# A helical minibinder against an Actinomyces response regulator domain

The starting design is a 79-residue minibinder that lays two helices across a mostly helical face of its target, a response regulatory domain-containing protein from Actinomyces.

Target: MTSAPESDSVELLVFSDDSDTRQQVIEAVGRRPDKGLPRVTWFECATAEAVRLALKENPNRFAALVFDSEVKKFGGMGLAHELLTEMDSRPAVVMLTARPQDGWLSAWAHADAVVSRPLDPVAVAHAVAQAMRKQLAK

Starting design: NNFFETEEEKEEVKDEILDILSEIYDILADKAQEVHEAFKKEVEENGDKKKIKKLKKEMKKLKAEIDRVLDAEIIVERQ

All structures and outcomes here come from computation, and no affinity has been measured.

Binder helix 1 reaches target K73, Q101 and W104. Helix 2 runs from target W104 past H81 and F74 to the charged target residues R52, E82 and E86. Below, residues belong to the binder unless marked as the target's. Each round modifies the best design so far, called the incumbent.

## Polar and buried positions on the two helices

Round 1 changes D to E at position 15 and I to S at position 74, which is predicted to stabilize the complex greatly. E15 lies against target K73, as D15 did. S74 still touches target F74 and E82, but adds a hydrogen bond to the latter, while L70 and R78 gain packing. A small hydroxyl side chain plausibly suits this acidic neighborhood, although neither substitution is tested alone. Both enter the incumbent.

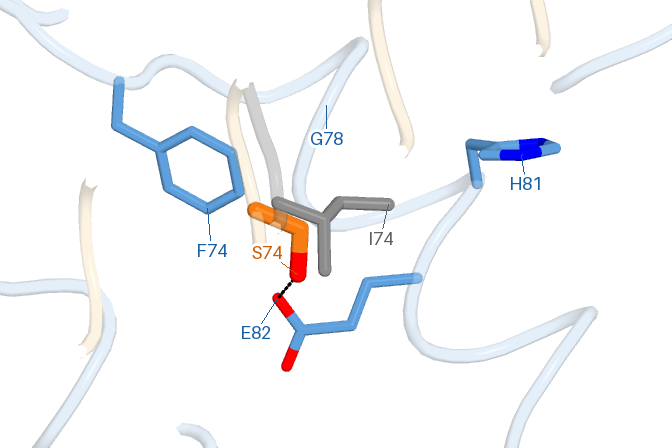
I to S at position 74 near target F74 and E82, with the old side chain gray, the new one orange and target residues blue. Throughout, dashed lines are the polar contacts of just the one model drawn; the text follows the consensus of the predictions, so the two can differ.

In round 2, A to K at position 32 and K to R at position 63 are predicted to destabilize the complex severely. A32 rests on target W104, and K63 on target W108 and A109. Larger charged groups may fit poorly beside these rings, but the variant cannot be placed reliably.

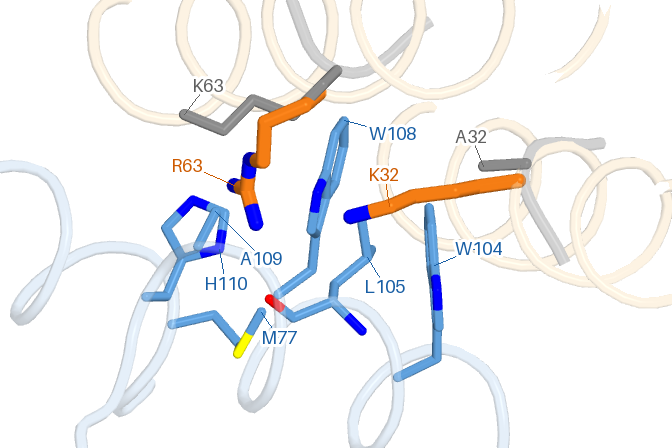
A to K at position 32 and K to R at position 63, overlaid on the incumbent's pose near target W104 and W108.

Round 3 makes one substitution, L to G at position 70, and a large destabilization is predicted. The leucine covers target M77, G78, H81 and H110, and without it no dependable pose emerges. Glycine probably both empties this site and weakens helix 2.

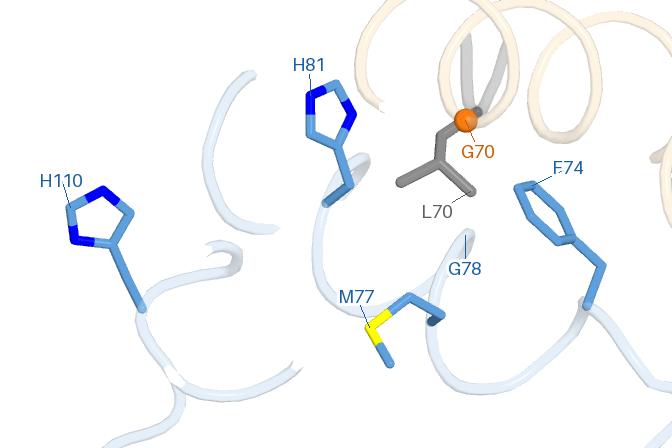
L to G at position 70, beside target M77, G78, H81 and H110.

Round 4 pairs L to R at position 18 with R to E at position 78, and is predicted to destabilize the complex strongly. L18 only grazes target K73, whereas R78 forms salt bridges with target E82 and E86. The new arrangement is uncertain, but each substitution could bring like charges together.

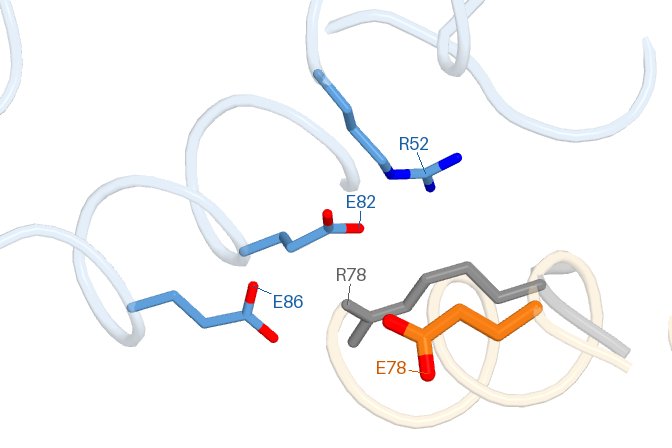
R to E at position 78, overlaid on the incumbent's pose near target R52, E82 and E86.

Q to R at position 33 and R to D at position 78, in round 5, bring a large predicted destabilization. Q33 lies against target Q101 in the incumbent, and the variant has no trustworthy pose. Repulsion from target E82 and E86 is again plausible, though R33 may contribute.

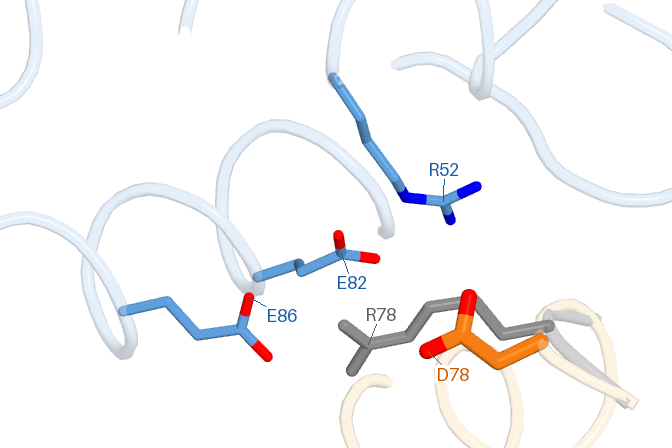
R to D at position 78, overlaid on the incumbent's pose near target R52, E82 and E86.

Round 6 changes D to N at position 71 and E to W at position 77, a pair predicted to destabilize the complex sharply. D71 hydrogen-bonds to target H81, while E77 touches target F74 and pairs with target R52. Tryptophan cannot keep that salt bridge, which may be why the binder finds no clear placement.

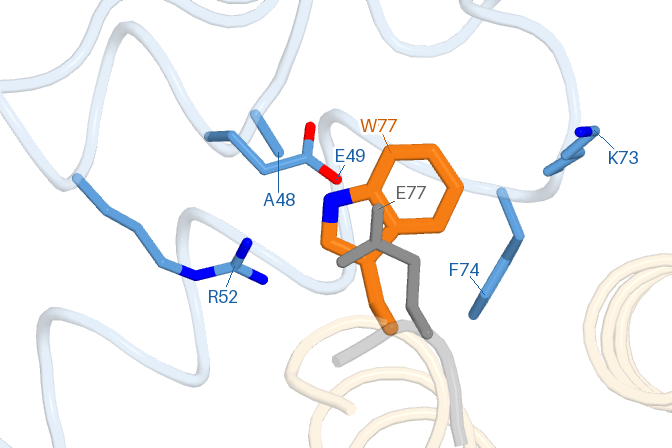
E to W at position 77, near target R52 and F74.

For round 7, K to L at position 63 with S to H at position 74, the prediction is a much less stable complex. Leucine shortens the reach toward target W108 and A109, and histidine may crowd the spot where serine bonds to target E82. Without a reliable pose, both explanations are tentative.

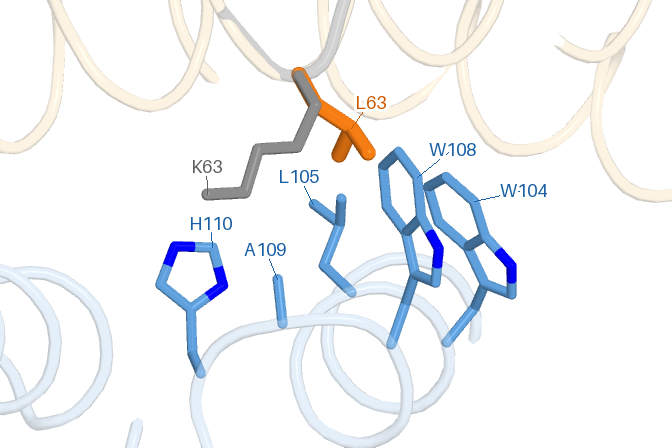
K to L at position 63, overlaid on the incumbent's pose near target W108 and A109.

## Around the target's tryptophans

Round 8 introduces A to Q at position 32 and I to Q at position 66, which are predicted to destabilize the complex greatly. The original side chains meet target W104 and L105, respectively. The binder now sits differently, with Q32 against target V122 and Q66 lacking a steady partner. The original patch appears to prefer nonpolar partners.

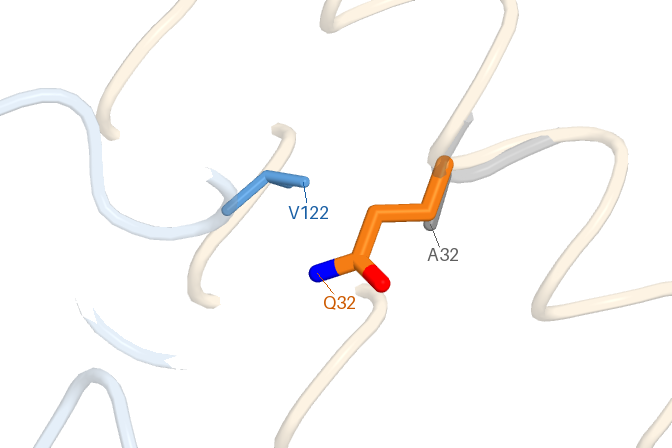
A to Q at position 32 near target V122, with the old binder laid onto the new pose.

In round 9, D to T at position 30 and H to W at position 36 give a severe predicted destabilization. D30 hydrogen-bonds to target Q101, and H36 both touches and hydrogen-bonds to target W104. The variant's position is unresolved, but altered bonding groups and added bulk could disrupt these helix 1 contacts.

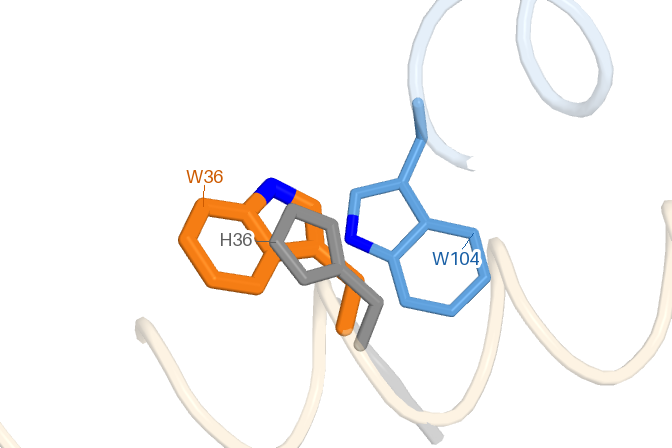
H to W at position 36, overlaid on the incumbent's pose beside target W104.

Round 10 combines K to R at position 63 with E to F at position 73, and is predicted to destabilize the complex substantially. R63 keeps its packing and adds a hydrogen bond to the backbone of target W108, while F73 stays on target F74. Elsewhere, contacts with target K73, G78 and H110 are lost, which may outweigh the local gain.

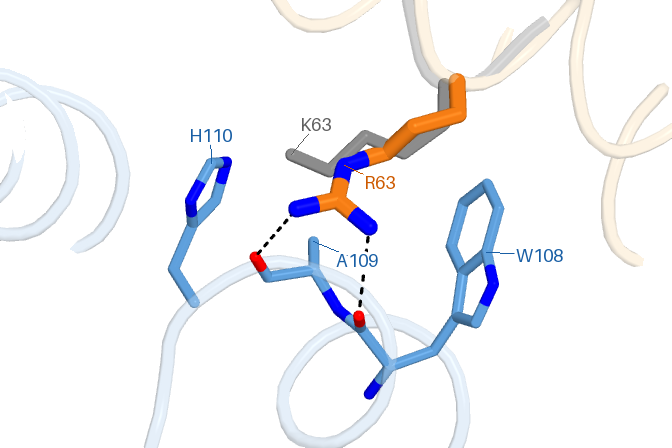
K to R at position 63, beside target W108, A109 and H110.

## Target H81 and the flanking surfaces

Round 11, D to T at position 71 and R to Q at position 78, leaves predicted stability about the same, so the incumbent stays. T71 keeps the hydrogen bond to target H81. Q78 gives up the salt bridges to target E82 and E86 but also removes a positive charge near target R52. These effects may cancel, suggesting that avoiding an acid here matters more than keeping arginine.

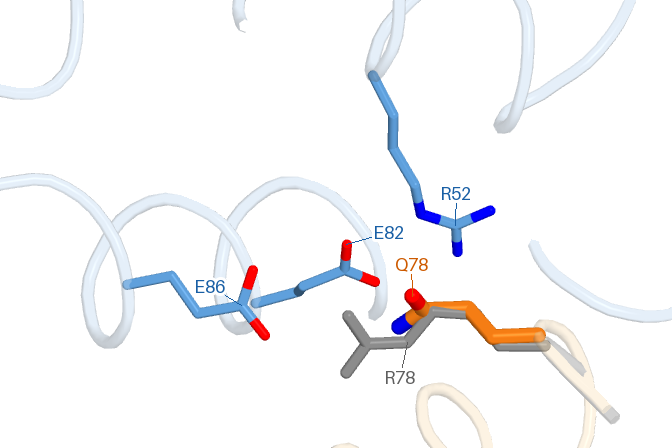
R to Q at position 78, near target R52, E82 and E86.

L to W at position 70 and E to D at position 77, in round 12, are predicted to stabilize the complex. W70 retains target M77, G78 and H81, and trades target H110 for W108 and A109. The shorter D77 preserves the salt bridge to target R52. The broad indole ring probably fills the site better, though its effect is not isolated. Both substitutions are carried forward.

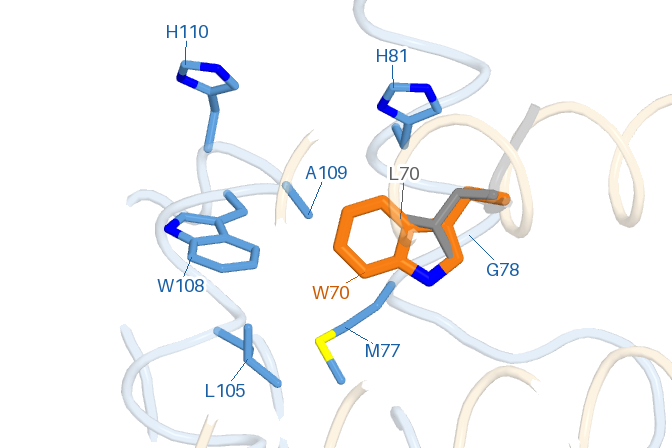
L to W at position 70, among target M77, G78, H81, W108 and A109.

Round 13 changes H to L at position 36 and D to N at position 77, with strong destabilization predicted. L36 still touches target W104, but M59 loses its contact with that ring. N77 offers target R52 a hydrogen bond in place of a salt bridge. Either loss could matter, even though R78 gains a salt bridge to target E82.

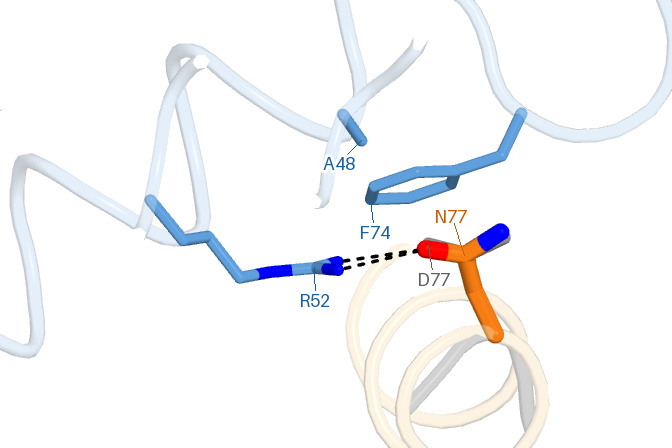
D to N at position 77, near target A48, R52 and F74.

In round 14, D to M at position 67 alone is predicted to stabilize the complex, and it joins the incumbent. Methionine keeps the contact with target H81 and extends to target W108. A flexible nonpolar chain likely suits these rings better than a short acid. On helix 1, Y25 gains packing against target M77 and L105, and D30 pairs with target R99.

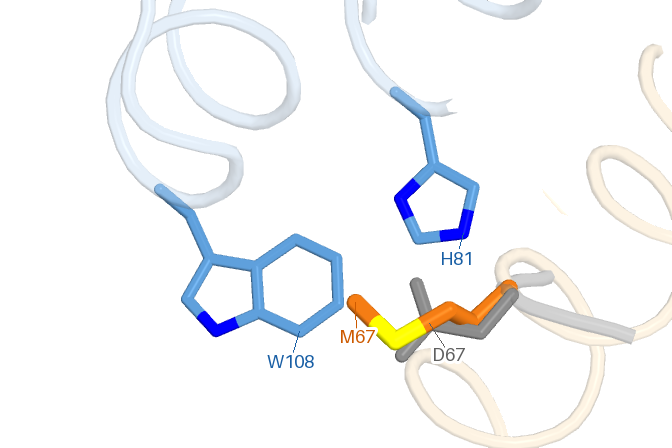
D to M at position 67, beside target H81 and W108.

Round 15, D to Y at position 71, makes no appreciable difference to predicted stability and is not kept. The hydrogen bond to target H81 gives way to a glancing contact, so that bond appears dispensable.

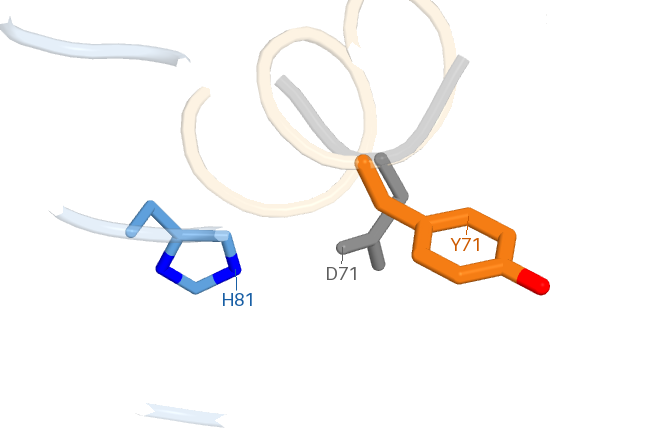
D to Y at position 71, beside target H81.

Round 16 brings A to F at position 29 and E to V at position 73, which are predicted to destabilize the complex heavily. A29 only brushes target R99, Q101 and L105, whereas F29 presses against target D102 and L105. V73 remains on target F74, but E15 and D19 lose their packing against target K73, and Y25 leaves target M77. The bulky ring may displace helix 1, though valine could share responsibility.

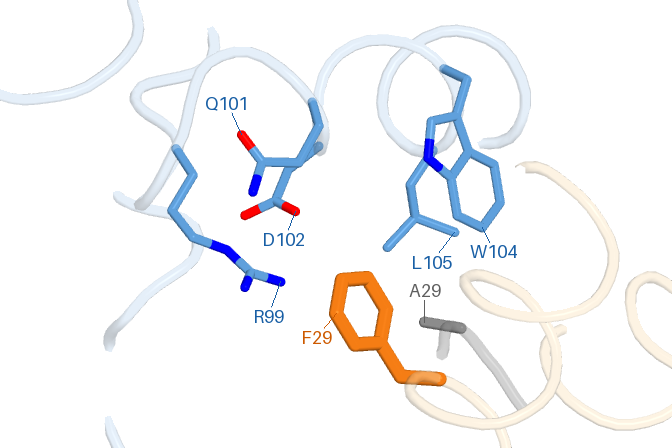
A to F at position 29, near target R99, Q101, D102 and L105.

In round 17, M to K at position 67 and E to F at position 73 are predicted to destabilize the complex. K67 holds target H81 but loses target W108, consistent with a nonpolar preference here. F73 touches target K73 as well as F74, while E15 loses its contact with that lysine. The two substitutions' effects cannot be separated.

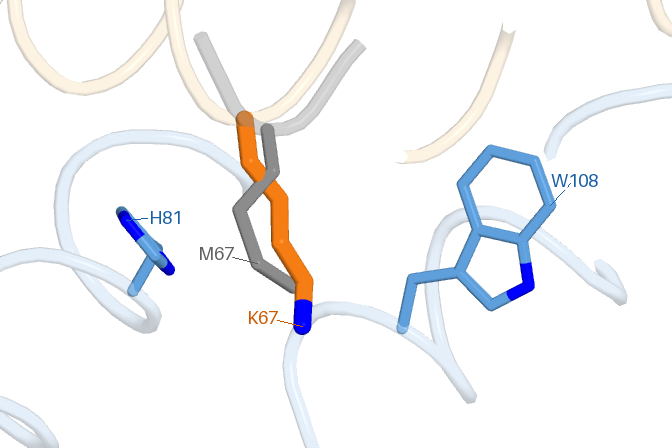
M to K at position 67, beside target H81 and W108.

## The whole interface

The best design comes from round 14 and carries E15, M67, W70, S74 and D77. It has a confidently modelled interface and is predicted to form a far more stable complex than the starting design.

Final design: NNFFETEEEKEEVKEEILDILSEIYDILADKAQEVHEAFKKEVEENGDKKKIKKLKKEMKKLKAEIMRVWDAESIVDRQ

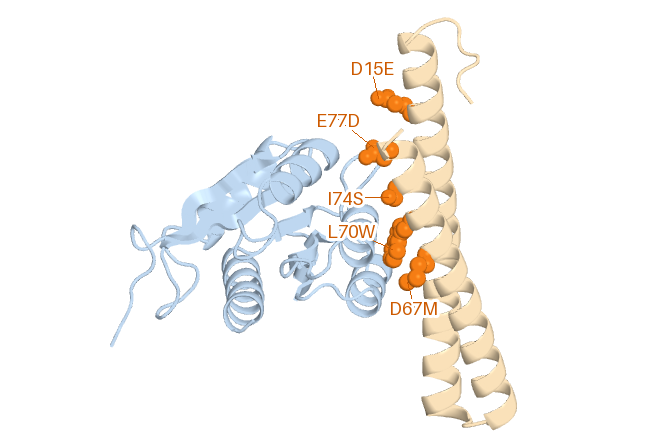
The final complex, with the target pale blue, the binder pale orange and side chains that differ from the start as orange spheres.

The predictions favor a nonpolar center on helix 2: a large side chain such as tryptophan at position 70 over target M77, G78 and H81, and methionine at 67 reaching target W108. Beyond it, they favor a small hydrogen-bonding residue at 74 for target E82 and an acid at 77 for target R52, although both were changed only in pairs. Position 71 tolerates variety, and 78 appears to accept arginine or glutamine.

The predictions disfavor glycine at 70 and, on evidence from paired substitutions, acids at 78, bulk at 29 or 32, and a polar residue at 66. They also lean toward keeping H36, K63 and E73, since every variant replacing one of them is predicted to be less stable, though always alongside a second substitution.